Interviewer: The target is a bacterial DUF1697 domain-containing protein, with this sequence: MTRYAALLRGIAPMNPNMTNDKLRGVFTGLGFEAVASVVSSGNIVFRTAETDPAELEDRIQQGLNQELGIPGGTILRDYDELRALLDSDPFEGLTHGRGTYLTATFLKSTSTEPIELPENPDPLTRVVGYDPAARVFLFVVDNSTPRTPDFMAWLERTYGKDITTRTWLTVQRVVKKMEAIG

The starting design is a 94-residue minibinder: GEEEFIKELKSYNSSEVLKFAKKLLEELQDSSDPTDDQVKKLLAFLDYVSKKYLKDEKLKKKVVKLKKKIKKANIDHNIFKMKKYMKKVIKLLQ

Co-folded model of the target and the binder:
């Protein structure tokens, strides 16, 4: 059995059709085991015997669209990928905070785009790098002012719908939940 | 709950409305993922402002547009844009 985290695009927590209960219902209806939610921003963990992430991403997205009318994307990571990412400690010495806002942008399993890091995306953003094993871009952002960094717009122009962003705190919570269902 | 929150908002004078808007912006700046309660409170506040508090139709329309942008930013996991648009709401309330 493989543990997965589904990082869903386009979840509006206030939409009554996108509640955690309804999201979990779609996953349970697809036959996945130990289905659980992590916060309300579209993070669902589960177990399955299936091992093809691209096929799983497509099935989940079709299920969400058919059952709930959610047209966004689905990006999966397995437990081994995320555990290894956390163990690599890519933000060593930093704690998530206003001046050190830690972000991870995950790339969809089917993306074939060449990996490019944004060059000097803006003065607020330090590019940590890209982790090819977890297929994730990592940034440290100065969130202490009301100014808006440009790095997310750059990533969206380059990778379109094939990415989704989470805070490092959420990634840690997802892994903790995956361990709890283990 | 939400009903108690809306009742409280209805009792606010203009100084209290502005102070509350600034408090919501401060909470977005405090470095955690917005919780469901924070987002719900923020959106309910923007509904109150645009539907009940403001009287100028041009300002109402601007707040409605900003609320839509804040909802989109939250869906996109972009707290930086949520802060940007909330700051614009605060300018309209001044």
């Amino acid at each position: 059995m493989t543990r997965y985290a589904a990082l869903l695009r386009g979840i509006a927590p206030m939409n009554p059709n996108m509640t955690n209960d309804k999201l979990r219902g779609v996953f349970t209806g697809l036959g996945f085991e130990a289905v659980a939610s992590v916060v309300s921003s579209g993070n669902i963990v589960f177990r399955t015997a299936e091992t093809d992430p691209a096929e799983l991403e497509d099935r989940i997205q079709q299920g969400l669209n058919q059952e709930l009318g959610i047209p966004g994307g689905t990006i999966l990571r397995d437990y081994d990928e995320l555990r290894a990412l956390l163990d690599s400690d890519p933000f060593e010495g930093l704690t998530h905070g206003r001046g050190t806002y830690l972000t991870a942008t995950f790339l969809k399993s089917t993306s074939t785009e060449p990996i490019e890091l944004p060059e000097n995306p803006d003065p607020l953003t330090r590019v940590v790098g890209y982790d090819p094993a977890a297929r994730v871009f990592l940034f440290v952002v100065d969130n202490s002012t009301p100014r808006t960094p440009d790095f997310m717009a750059w990533l969206e122009r380059t990778y379109g719908k094939d990415i989704t962003t989470r805070t490092w705190l959420t990634v840690q919570r997802v892994v903790k939940k995956m361990e709890a269902i283990g | 709950g939400e009903e108690e929150f809306i009742k409280e908002l209805k009792s606010y004078n203009s100084s209290e409305v502005l102070k509350f808007a600034k408090k919501l912006l401060e909470e977005l700046q405090d470095s955690s993922d917005p919780t469901d309660d924070q987002v719900k409170k923020l959106l309910a506040f923007l509904d109150y402002v645009s539907k009940k508090y403001l009287k100028d139709e041009k300002l109402k329309k601007k707040v409605v547009k900003l609320k839509k942008k804040i909802k989109k930013a939250n869906i996109d996991h972009n707290i930086f844009k949520m802060k940007k648009y909330m700051k614009k709401v605060i300018k309209l309330l001044q």

Where does it sit?

Designer: Across target loops bearing G10 to M14, R98 and N143 to P149, strand residues such as Y101 and R166, and helical ones such as M152 and T170. Every structure and binding outcome here is computed, not measured. Each variant is compared with the parent, the best design so far.

Interviewer: Take D to E at position 30, I to L at 75, H to F at 77 and K to E at 87. How does this variant rank?

Designer: Far below the parent, with no reliable pose predicted. The parent's D30 forms a salt bridge with target R98, I75 touches target G10 and A12, and K87 touches target P146. Phenylalanine cannot keep H77's hydrogen bond to target R166, but any of these substitutions could be responsible.

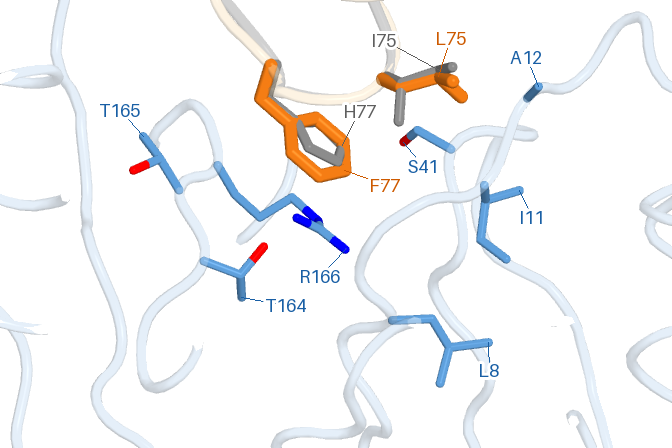
H to F at 77 and I to L at 75, overlaid on the parent's pose near target A12 and R166, with old side chains gray, new ones orange and target residues blue. Each close-up shows one of several predicted models, with close polar atoms joined by dashes; the text follows the consensus of the predictions, so the two can differ.

Interviewer: Which way do D to E at position 36 and F to Y at 80 push binding?

Designer: Sharply downward in the prediction, leaving no dependable pose. Binder D36 only grazes the target, whereas F80 nestles among target Y101, V141, N143, P149, F151 and M152. A hydroxyl may suit that largely nonpolar pocket poorly.

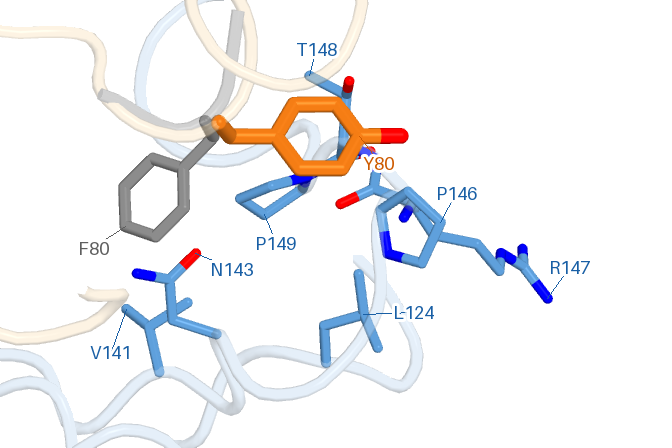
F to Y at 80, overlaid on the parent's pose near target V141, N143 and P149.

Interviewer: K to N at position 40, I to Y at 75, I to V at 79 and F to Y at 80: better, worse or equivalent?

Designer: A much worse predicted binder, with no trustworthy pose. This disturbs the pocket residue again, along with binder K40 against target M14, I75 against target A12 and I79 against target Y101. The effects can't be separated.

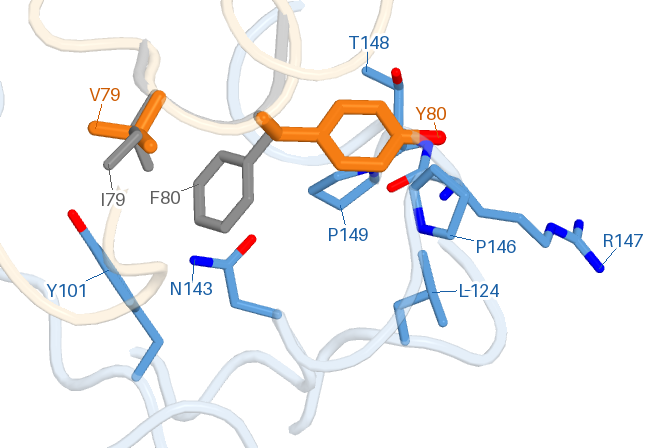
F to Y at 80 and I to V at 79, overlaid on the parent's pose near target Y101 and N143.

Interviewer: Where does V to F at position 39 rank?

Designer: About level with the parent in predicted binding. The valine, in helix 3, has no lasting contact. The ring reaches target M14, but binder D33 stops packing against target T167, perhaps offsetting the gain. The starting design remains the parent.

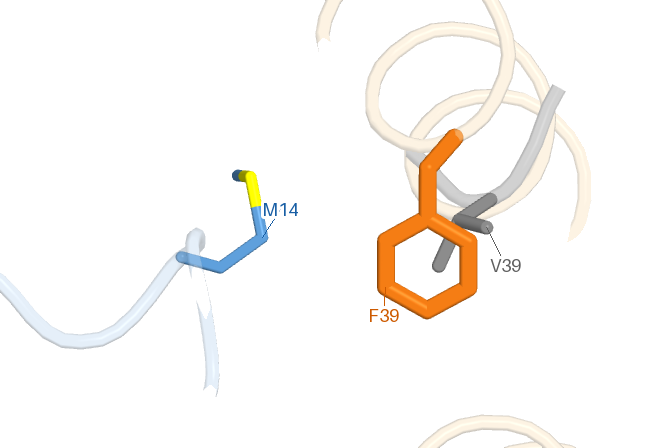
V to F at 39, beside target M14.

Interviewer: Which direction for E to D at position 26 with I to L at 79?

Designer: Steeply downward, and the predicted pose becomes uncertain. Shortening binder E26 might strain its salt bridge to target R98, while leucine changes the shape presented to target Y101. Either could matter.

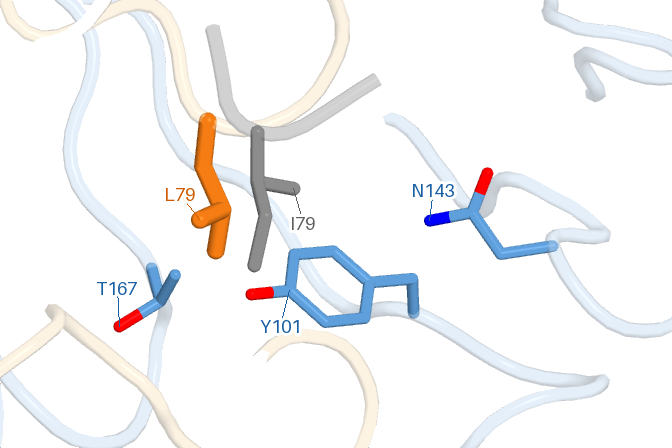
I to L at 79, near target Y101, N143 and T167.

Interviewer: Evaluate Q to R at position 29 with K to R at 84.

Designer: Predicted to be far worse, with no reliable pose. Binder Q29 lies against target R98, so arginine there might bring repulsion. Binder K84 only brushes target T148, though it isn't ruled out.

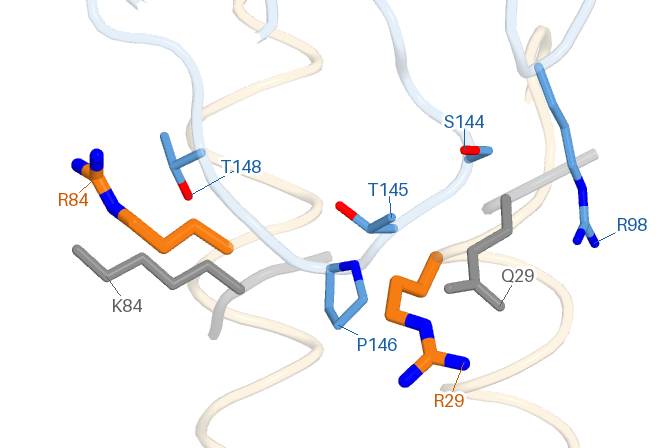
Q to R at 29 and K to R at 84, overlaid on the parent's pose near target R98 and T148.

Interviewer: How do S to A at position 32, D to E at 33, I to M at 75 and M to L at 86 rank together?

Designer: Above the parent in predicted binding, and this becomes the new parent. Where serine scarcely met target Y101, binder A32 hydrogen-bonds to it through the backbone and touches target L169. Binder E33 still touches target T167 and bonds to T170, though the T167 hydrogen bond goes. Binder M75 keeps target G10 and A12, and position 86 stays out of contact. A snugger loop is plausible, but no single substitution earns the credit.

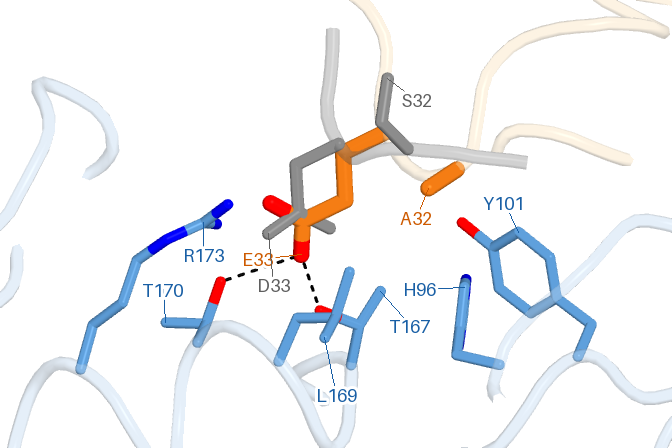
D to E at 33 and S to A at 32, near target Y101, T167, L169 and T170.

Interviewer: Which way does F to L at position 80 move binding?

Designer: Far downward, with no credible pose predicted. As the only substitution, it shows how much rests on this helix 5 residue. Leucine is hydrophobic too, but probably lacks the size and flat face to span the pocket from target Y101 to M152.

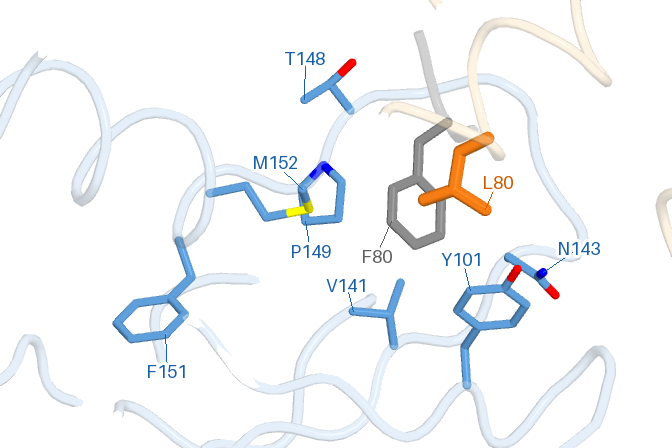
F to L at 80, among target Y101, V141, F151 and M152.

Interviewer: A to P at position 32 with F to Y at 80: better, worse or equivalent?

Designer: Worse, the prediction says, though a pose survives. Binder P32 keeps the alanine's contacts and adds target H96, while binder S31 gains a backbone bond to target Y101. Binder Y80 occupies the pocket but loses its packing with target Y101, a possible cost, although proline may contribute.

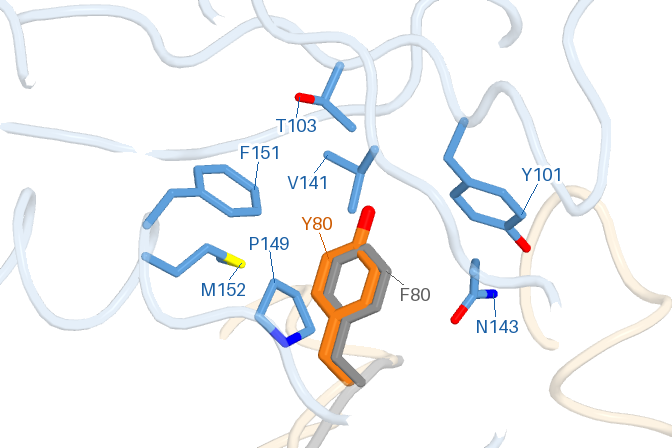
F to Y at 80, among target Y101, V141, F151 and M152.

Interviewer: How does K to R at position 87 rank?

Designer: Above the parent in predicted binding, so it is carried forward. Both side chains lie against target P146 and hydrogen-bond to its backbone, and binder A32 actually loses its bond to target Y101. Arginine's broad, flat tip may suit that spot, but the contacts don't explain the gain.

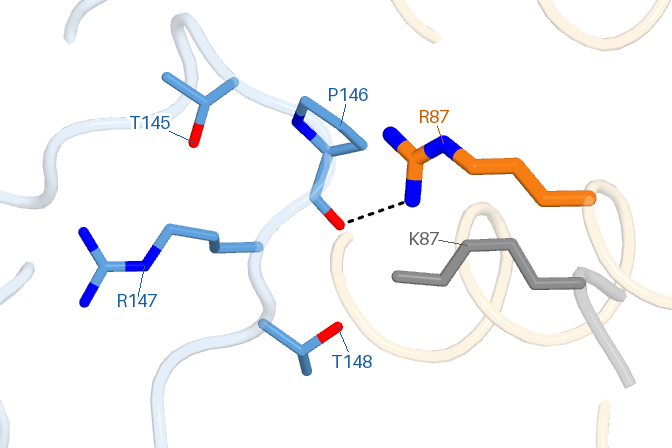
K to R at 87, beside target P146.

Interviewer: Which direction for I to L at position 79 with K to I at 83?

Designer: Nowhere much; predicted binding stays put, as does the parent. Binder L79 still meets target Y101, while I83 cannot make lysine's hydrogen bond to target N143. New contacts from binder A32 to target T167, and from binder E33 and D36 to target S40, may compensate.

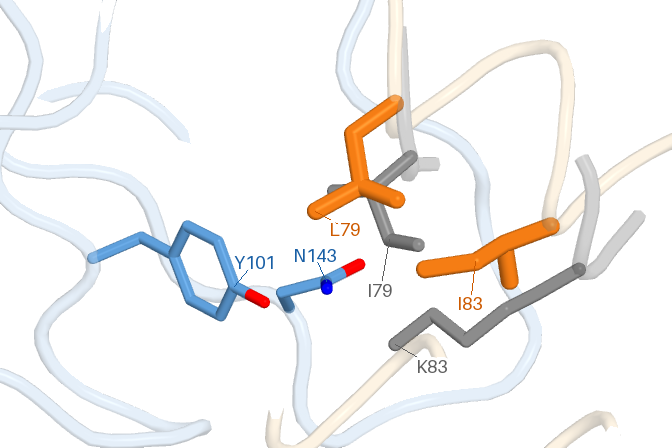
I to L at 79 and K to I at 83, near target Y101 and N143.

Interviewer: Evaluate Q to I at position 29, L to T at 43, M to F at 75 and I to T at 79.

Designer: A far worse predicted binder, without a settled pose. Isoleucine cannot supply binder Q29's hydrogen bonds to the target backbone at R98 and N143. The threonines offer less nonpolar surface to target M14 and Y101, and a ring might crowd target G10 and A12. Any of these could contribute.

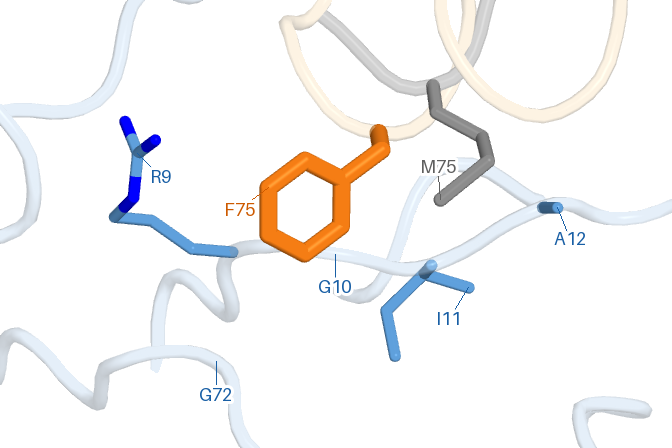
M to F at 75, near target G10, I11 and A12.

Interviewer: Where do E to K at position 33 and N to D at 74 rank?

Designer: Far below the parent, with no dependable pose predicted. In this parent, binder E33 bonds to target T167 and T170 and forms a salt bridge with R173. Reversing its charge is the likelier cause, since binder N74 only skims target P13.

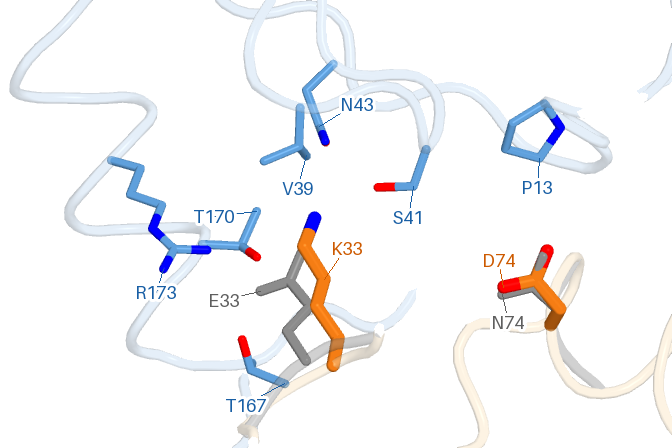
E to K at 33 and N to D at 74, overlaid on the parent's pose near target P13, T170 and R173.

Interviewer: Which way do D to W at position 36 and I to Y at 79 push binding?

Designer: Neither way appreciably in the prediction, so neither is kept. Position 36 trades a hydrogen bond to target S40 for packing against target P13 and M14. Binder Y79 hardly meets target Y101, while A32 regains its bond there. Gains and losses may cancel.

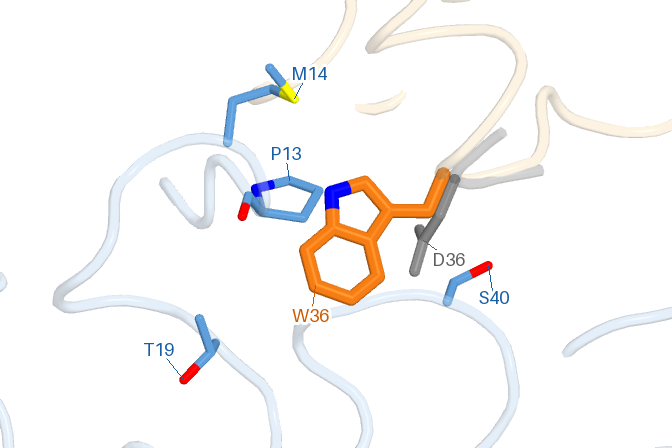
D to W at 36, near target P13, M14 and S40.

Interviewer: V to I at position 17: better, worse or equivalent?

Designer: Roughly equivalent in predicted binding, and the parent stands. This helix 2 position has no lasting target contact with either side chain. Binder A32's bond to target Y101 reappears, without evident benefit.

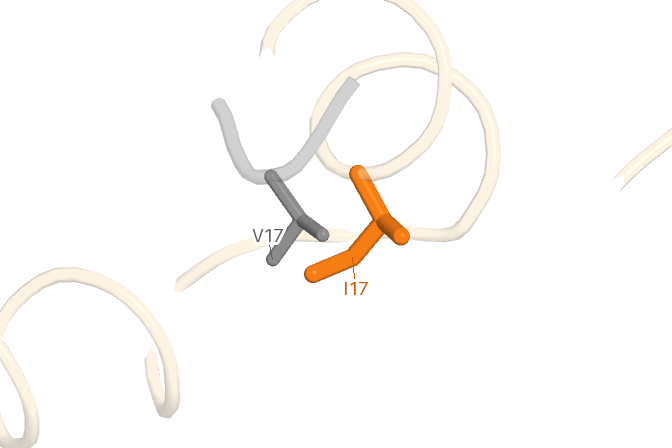
V to I at 17, with no target residue close enough to show.

Interviewer: How does E to D at position 33 with F to L at 80 rank?

Designer: Far below the parent, with no trustworthy pose predicted. The shorter acid may not reach target R173, but leucine at 80 was already very damaging alone, so this says little about aspartate.

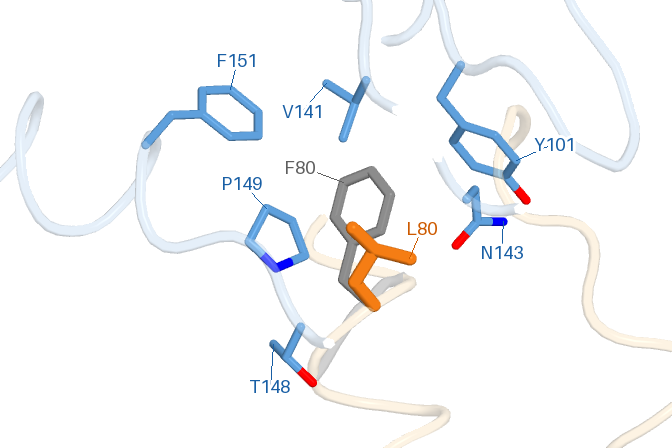
F to L at 80, overlaid on the parent's pose near target Y101, V141 and F151.

Interviewer: Which direction for K to M at position 71?

Designer: Predicted binding stays about where it is, and the parent is unchanged. Neither side chain at this helix 4 position engages the target steadily, so removing the charge probably matters little.

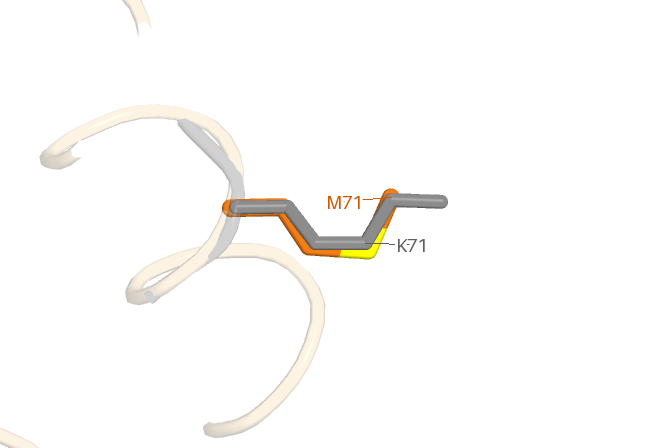
K to M at 71, with no target residue close enough to show.

Interviewer: Evaluate E to K at position 26 with L to F at 43.

Designer: A better predicted binder, and both are kept. Binder E26 only grazes target R98 by now, and lysine makes no lasting contact. Binder F43 meets target M14 as leucine did, and aromatic rings often pair well with methionine. Binder V39 now reaches target P13, while A32 touches target G97 and bonds to Y101. The ring may be helping, but it isn't tested alone.

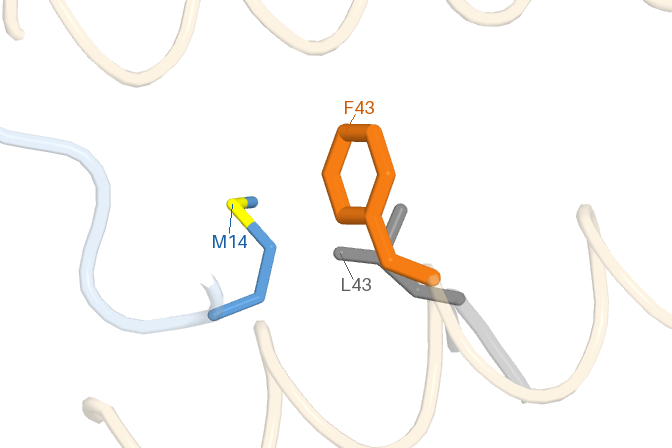
L to F at 43, against target M14.

Interviewer: Which design comes out best overall?

Designer: That one, predicted to bind far better than the start, with a confidently modelled interface: GEEEFIKELKSYNSSEVLKFAKKLLKELQDSAEPTDDQVKKLFAFLDYVSKKYLKDEKLKKKVVKLKKKIKKANMDHNIFKMKKYLRKVIKLLQ

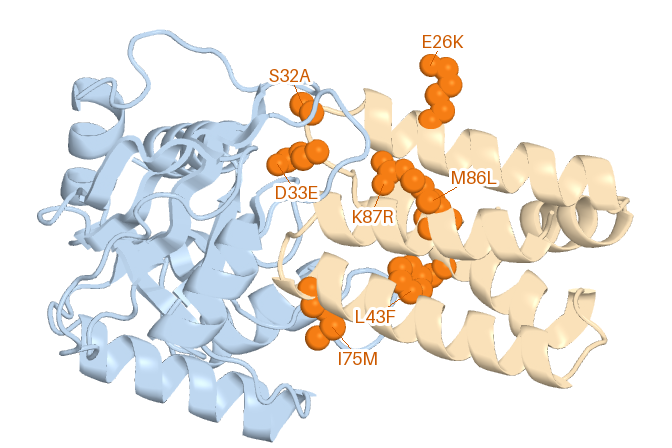
The final complex, with the target pale blue, the binder pale orange and side chains that differ from the start as orange spheres.

Interviewer: What does this target want from a binder?

Designer: The predictions most clearly favor phenylalanine at binder position 80, in the pocket around target Y101, V141 and F151, and arginine over lysine at 87, against target P146. With the evidence coming from combined substitutions, they also favor alanine at 32, glutamate at 33 facing target T167, T170 and R173, and nonpolar packing from F43 on target M14, M75 on target G10 and A12, and I79 on target Y101. Binder D30 and H77 keep polar contacts with target R98 and R166.

They argue against leucine at 80, and less directly against tyrosine there or positive charge at 29 or 33. The substitutions tried away from the interface, at 17 and 71, offer no predicted gain, and an extra contact alone is no promise of one.